Client: The surface this minibinder covers on a universal stress protein from Carnobacteriaceae is the target's last strand, with nearby loops and helices.

The target sequence is: MRSDYKNILVPVDGSEQAEQSFKTAVEIAKRNNAKLHILYVLDTRNVSLSPEYQPVTTGMTDHVEKQFVQEMVKYATEAGVETQETITNGNPLTLIAEAFPKEYDIDLIIVGATGKGAITRALVGSVSQYVVKHAPCDVLVAR

The starting binder is: SPPVALLAVRDDDGRARAIEFLDEDDDVVATFTPADDGDAGDYPGIVRIERRDAPPRIVRREPGDTLILVPDGVEVRPN

How do they meet?

Consultant: Every structure and outcome here is computed rather than measured. The binder's first strand pairs with the target's last: V4, L6 and A8 make backbone hydrogen bonds to target R143, V141 and V139. Binder R10 reaches the preceding target loop, and binder D26 forms a salt bridge with target R31. Each mutant is compared with its parent, the best design so far.

Client: Tell me plainly whether L6F+G14F+E20Y helps or harms binding.

Consultant: Neither, really, in the prediction, so the parent stays. Binder L6 rests against target I119 and V141; in a shifted pose, phenylalanine keeps the backbone bond and trades I119 for V124. The other new rings find no steady partner, while binder V9 settles against target D138.

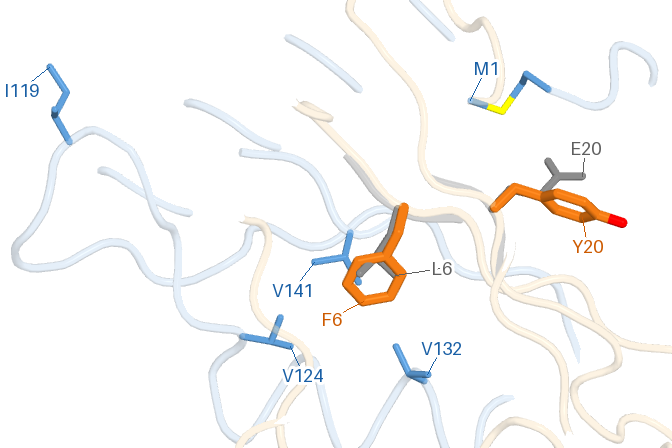
L6F and E20Y, with old side chains gray, new ones orange, and target residues including M1, I119, V124 and V141 blue. Each close-up shows one of several predicted models, with close polar atoms joined by dashes; the discussion ignores those that don't recur across predictions.

Client: If we swap in A5P+L7Y+I19L, does the binder hold on differently?

Consultant: Yes, it is predicted to lose much of its hold, with no reliable pose. In the parent, A5 touches target A142, L7 touches target M1 and L140, and I19 grazes target L123. Proline may distort the pairing strand, but these mutations cannot be separated.

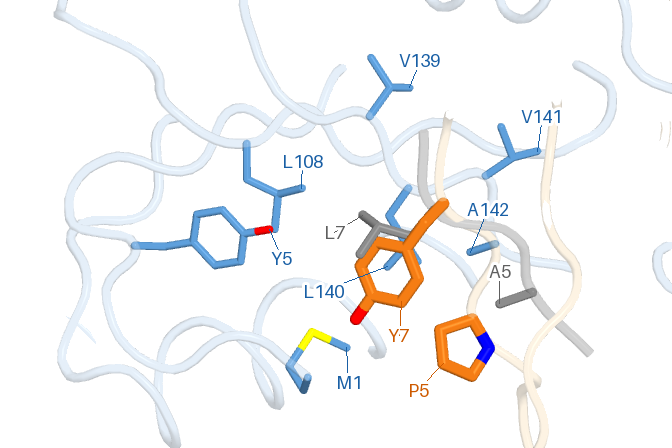
L7Y and A5P with target M1, L140 and A142.

Client: How does E20I affect the thermodynamic favourability of binding?

Consultant: Predicted favourability goes down, and the pose becomes uncertain. Binder E20, on the second strand, only brushes target M1, and tyrosine was tolerated there alongside other mutations. The contacts don't explain this loss.

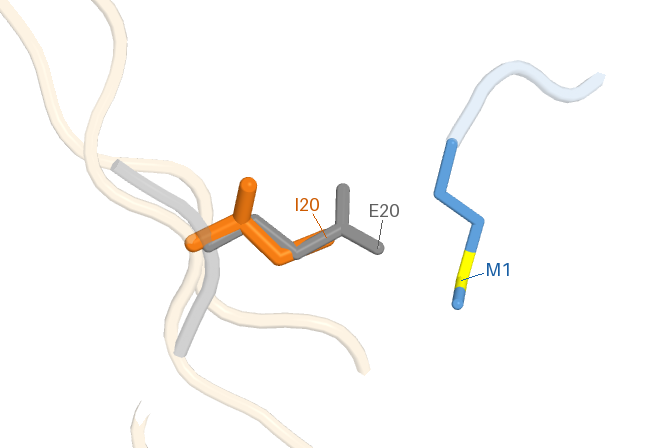
E20I with target M1.

Client: Does L7F+E20S+D26A help or harm?

Consultant: It harms predicted binding, leaving no dependable pose. Binder D26 gives up the charge that pairs with target R31, and a bulkier ring replaces the leucine against target L140. Either could matter, as could E20S.

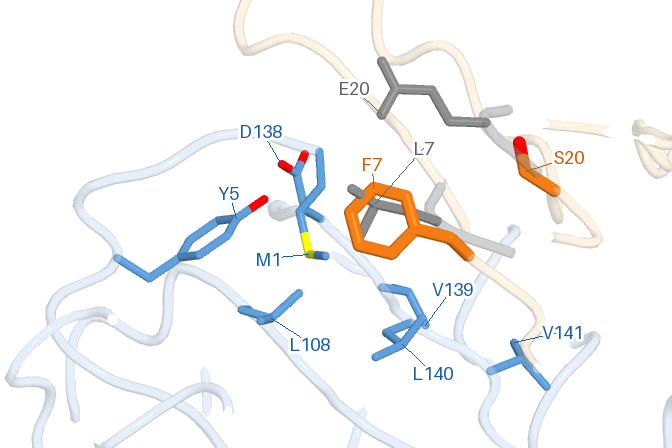
L7F and E20S with target M1, Y5 and L140.

Client: Does L7V change the binder's hold?

Consultant: Yes, the modelled hold is far weaker, with no convincing pose. Valine is hydrophobic too, but shorter and branched next to the backbone, so it probably cannot match leucine's fit against target M1 and L140.

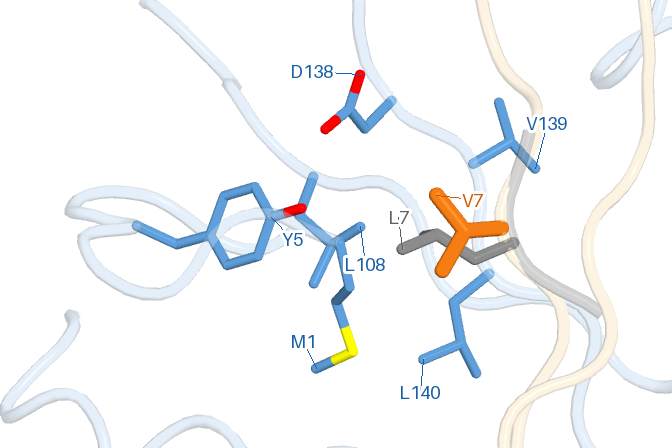
L7V with target M1, L108 and L140.

Client: Is binding more or less favourable with V9L?

Consultant: It is essentially unaffected in the prediction, and the parent stays. Binder V9 skims target D138; leucine skims target Y5 as well, but the extra carbon brings no firm packing.

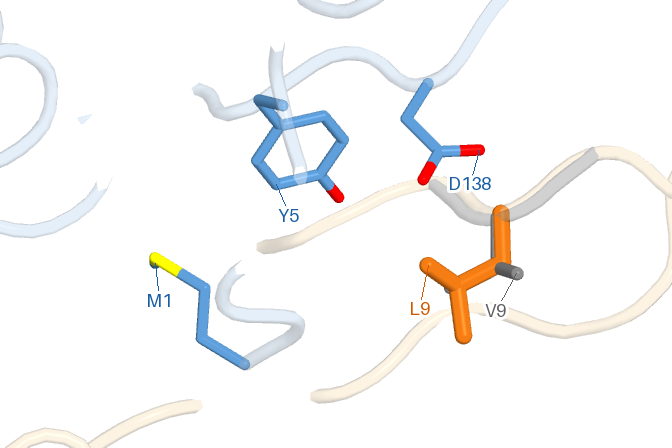
V9L with target M1, Y5 and D138.

Client: Plainly, does L6I+A8E+V9A help or harm?

Consultant: It harms predicted binding greatly, and no clear pose emerges. All three sit on the pairing strand. Glutamate adds bulk and charge where binder A8 bonds to target V139, and isoleucine reshapes the side chain against target I119 and V141, but no single cause is isolated.

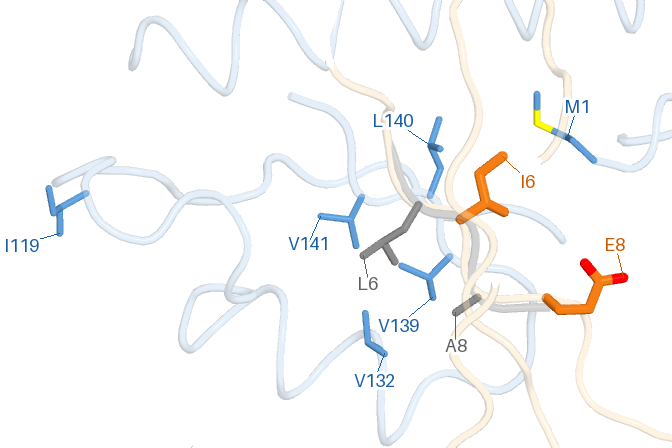
L6I and A8E with target I119, V139 and V141.

Client: Would V4R+A8E+E20P hold the target any differently?

Consultant: Yes, it is expected to hold far less well, and cannot be placed reliably. Binder V4 and A8, which pair with target R143 and V139, both become charged, while proline removes a backbone hydrogen-bond donor from the binder's second strand. Any of these might unsettle the sheet.

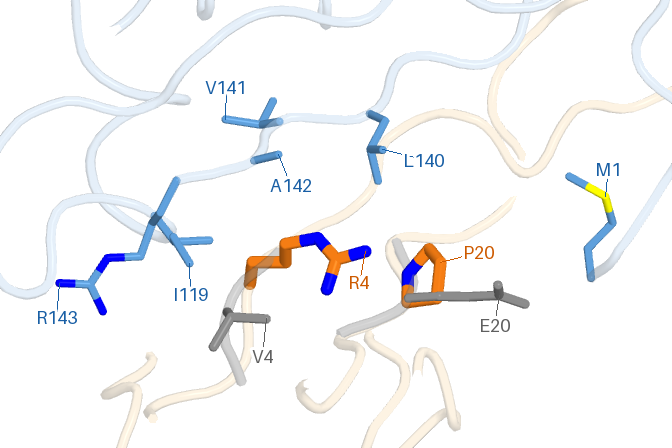
V4R and E20P laid onto the parent's pose, with target M1, V141 and R143.

Client: What does L22F+G41L+T66V do to the favourability of binding?

Consultant: Computed favourability goes up, and this mutant becomes the parent. Binder L22 only grazes target L140, whereas F22 lies against target M1 in a shifted pose. Aromatic rings suit methionine, which may contribute. Binder positions 41 and 66 have no steady contact before or after, yet the credit belongs to all three together.

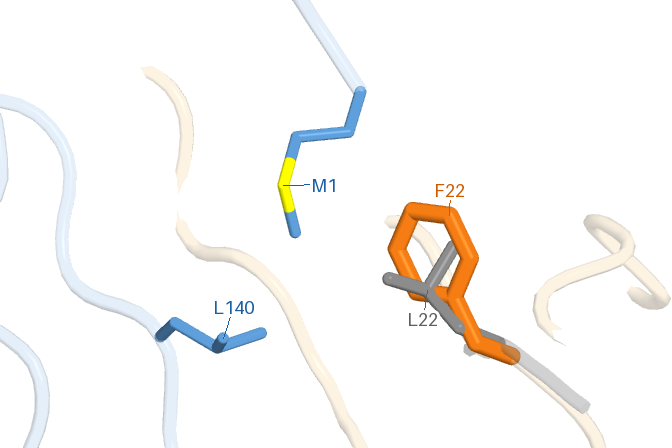
L22F with target M1 and L140.

Client: Is L7I a help or a harm?

Consultant: A large harm to predicted binding, with no trustworthy pose. In this parent, L7 nestles against target L140. Isoleucine is the same size, so together with L7V this suggests that leucine's particular shape matters.

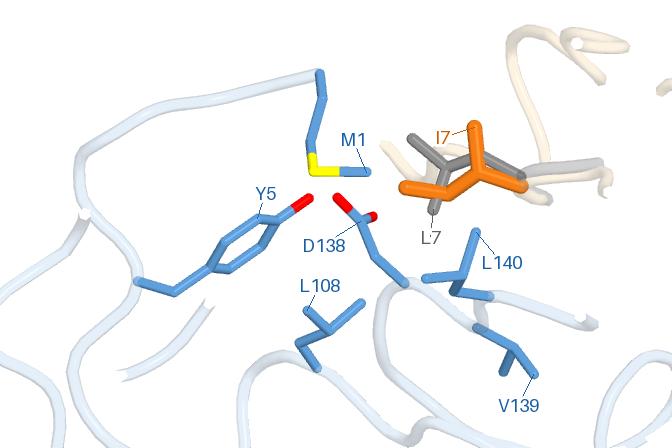
L7I with target Y5, L108 and L140.

Client: If we swap in A5L+F22M+P78N, does the hold change?

Consultant: Yes, the predicted hold falls sharply and the pose is unresolved. Leucine may crowd the spot where binder A5 meets target A142, and F22M removes the ring against target M1. Binder P78 has no steady target contact, though its replacement may also matter.

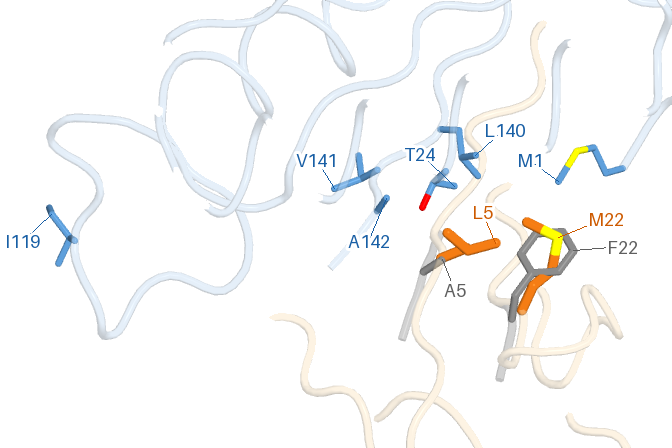
A5L and F22M with target M1, L140 and A142.

Client: How does binding favourability respond to F21Q?

Consultant: It goes down in the prediction. Binder F21, on the second strand, covers target I119 and T120. Polar glutamine keeps neither contact and the pose shifts, suggesting that this patch prefers a hydrophobic partner.

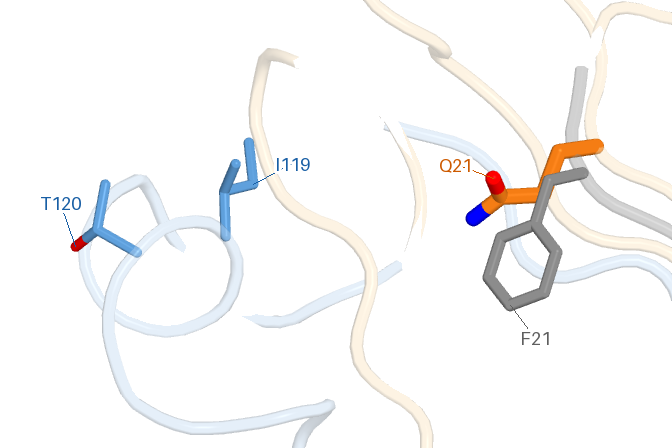
F21Q with target I119 and T120.

Client: Tell me whether R10K helps or harms.

Consultant: It helps predicted binding greatly, and this becomes the parent. Arginine hydrogen-bonds to the backbone of target V132, K133 and A135. Lysine keeps the bonds to V132 and A135, the contact with target C137 and its own backbone bond to target D138.

The pose shifts, and the binder's sixth strand engages: V66 meets target V124, I68 meets target A118, and the L67 backbone bonds to target T120. The shorter positive side chain may allow better seating overall.

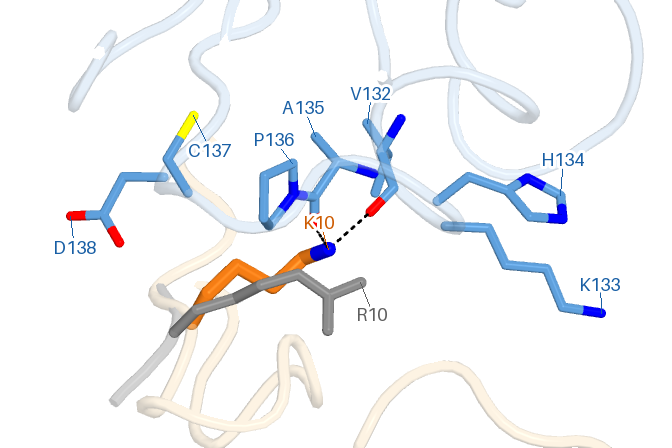
R10K with target V132, A135, C137 and D138.

Client: Does L6E+K10R+I68V alter the hold?

Consultant: Yes, the computed hold is much weaker, in a different pose where none of these positions keeps steady target contact. Glutamate puts charge where leucine lay against target I119, L123 and V141, K10R undoes the previous gain, and I68V trims the side chain at target A118. Their shares are unknown.

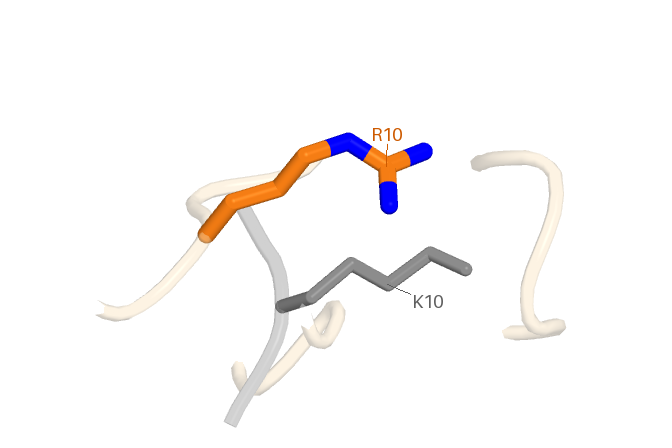
K10R, with the parent laid onto the new pose.

Client: How favourable is binding with L6E+V9I+K10R?

Consultant: Far less favourable, as modelled. Binder I9 gains packing against target D138 and binder R10 bonds to the target backbone, but E6 retains only its backbone bond to target V141. Binder P3 and F21 lose target I119, and binder A5 loses target A142. Charge probably disrupts the hydrophobic cluster, though restoring arginine may also cost.

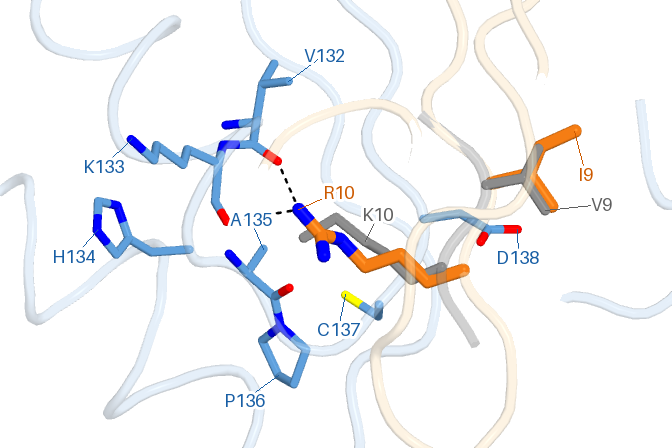
K10R and V9I with target V132, K133, A135 and D138.

Client: Does L6F+L7P+F22W help or harm binding?

Consultant: It harms it severely in the prediction, leaving no credible pose. Proline removes the leucine against target L140 and may break the strand's geometry. The larger side chains replacing binder L6 and F22, beside target V141 and M1, cannot be judged separately.

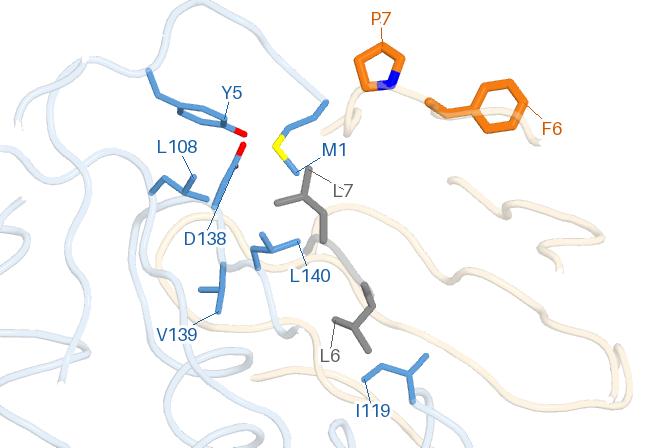
L6F and L7P laid onto the parent's pose, with target I119, V139 and L140.

Client: With G14T, does the binder hold on any differently?

Consultant: Yes, its expected hold drops steeply. Binder G14, in a loop, lightly touches target K133, A135 and P136; threonine has no steady contact. The pose shifts, and binder P3, L6 and F21 all lose target I119. The loop may lose a conformation available to glycine, but that is tentative, since an earlier combination tolerated G14F.

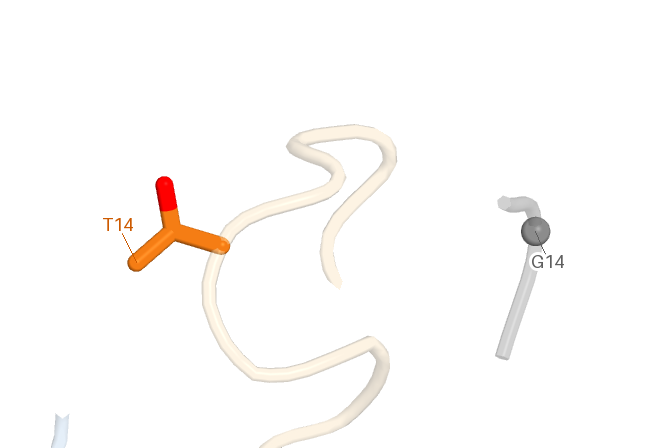
G14T, with the parent laid onto the new pose.

Client: Which design is best overall?

Consultant: The one carrying R10K+L22F+G41L+T66V, predicted to bind far better than the start, with a confidently modelled interface.

Its sequence is: SPPVALLAVKDDDGRARAIEFFDEDDDVVATFTPADDGDALDYPGIVRIERRDAPPRIVRREPGDVLILVPDGVEVRPN

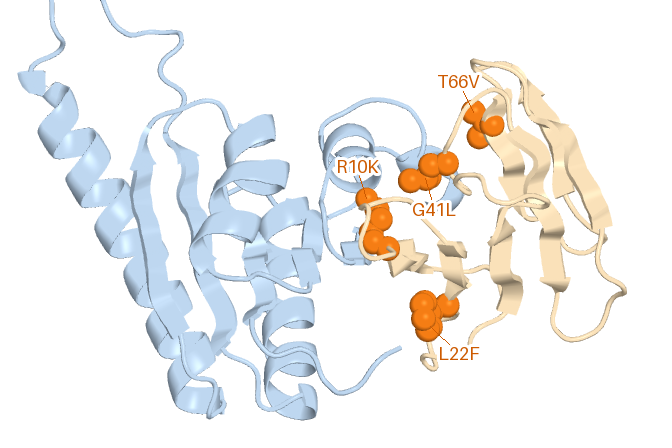
The final complex, with the target pale blue, the binder pale orange and the side chains changed by R10K+L22F+G41L+T66V as orange spheres.

Client: What does this target want from a binder?

Consultant: The predictions favour an intact pairing strand through binder V4, L6 and A8, with leucine at 7 against target L140 and lysine at 10 bonding to the backbone of target V132 and A135. They favour hydrophobic cover for target I119 from binder P3, L6 and F21. The best design also sets A5 against target A142, F22 against target M1, D26 against target R31, L41 against target V132 and V66 against target R121 and V124, though none is tested alone.

They disfavour valine or isoleucine at binder position 7, threonine at 14, isoleucine at 20 and glutamine at 21. On the evidence of combined mutations only, they also argue against proline in the binder's first two strands and glutamate at its positions 6 and 8.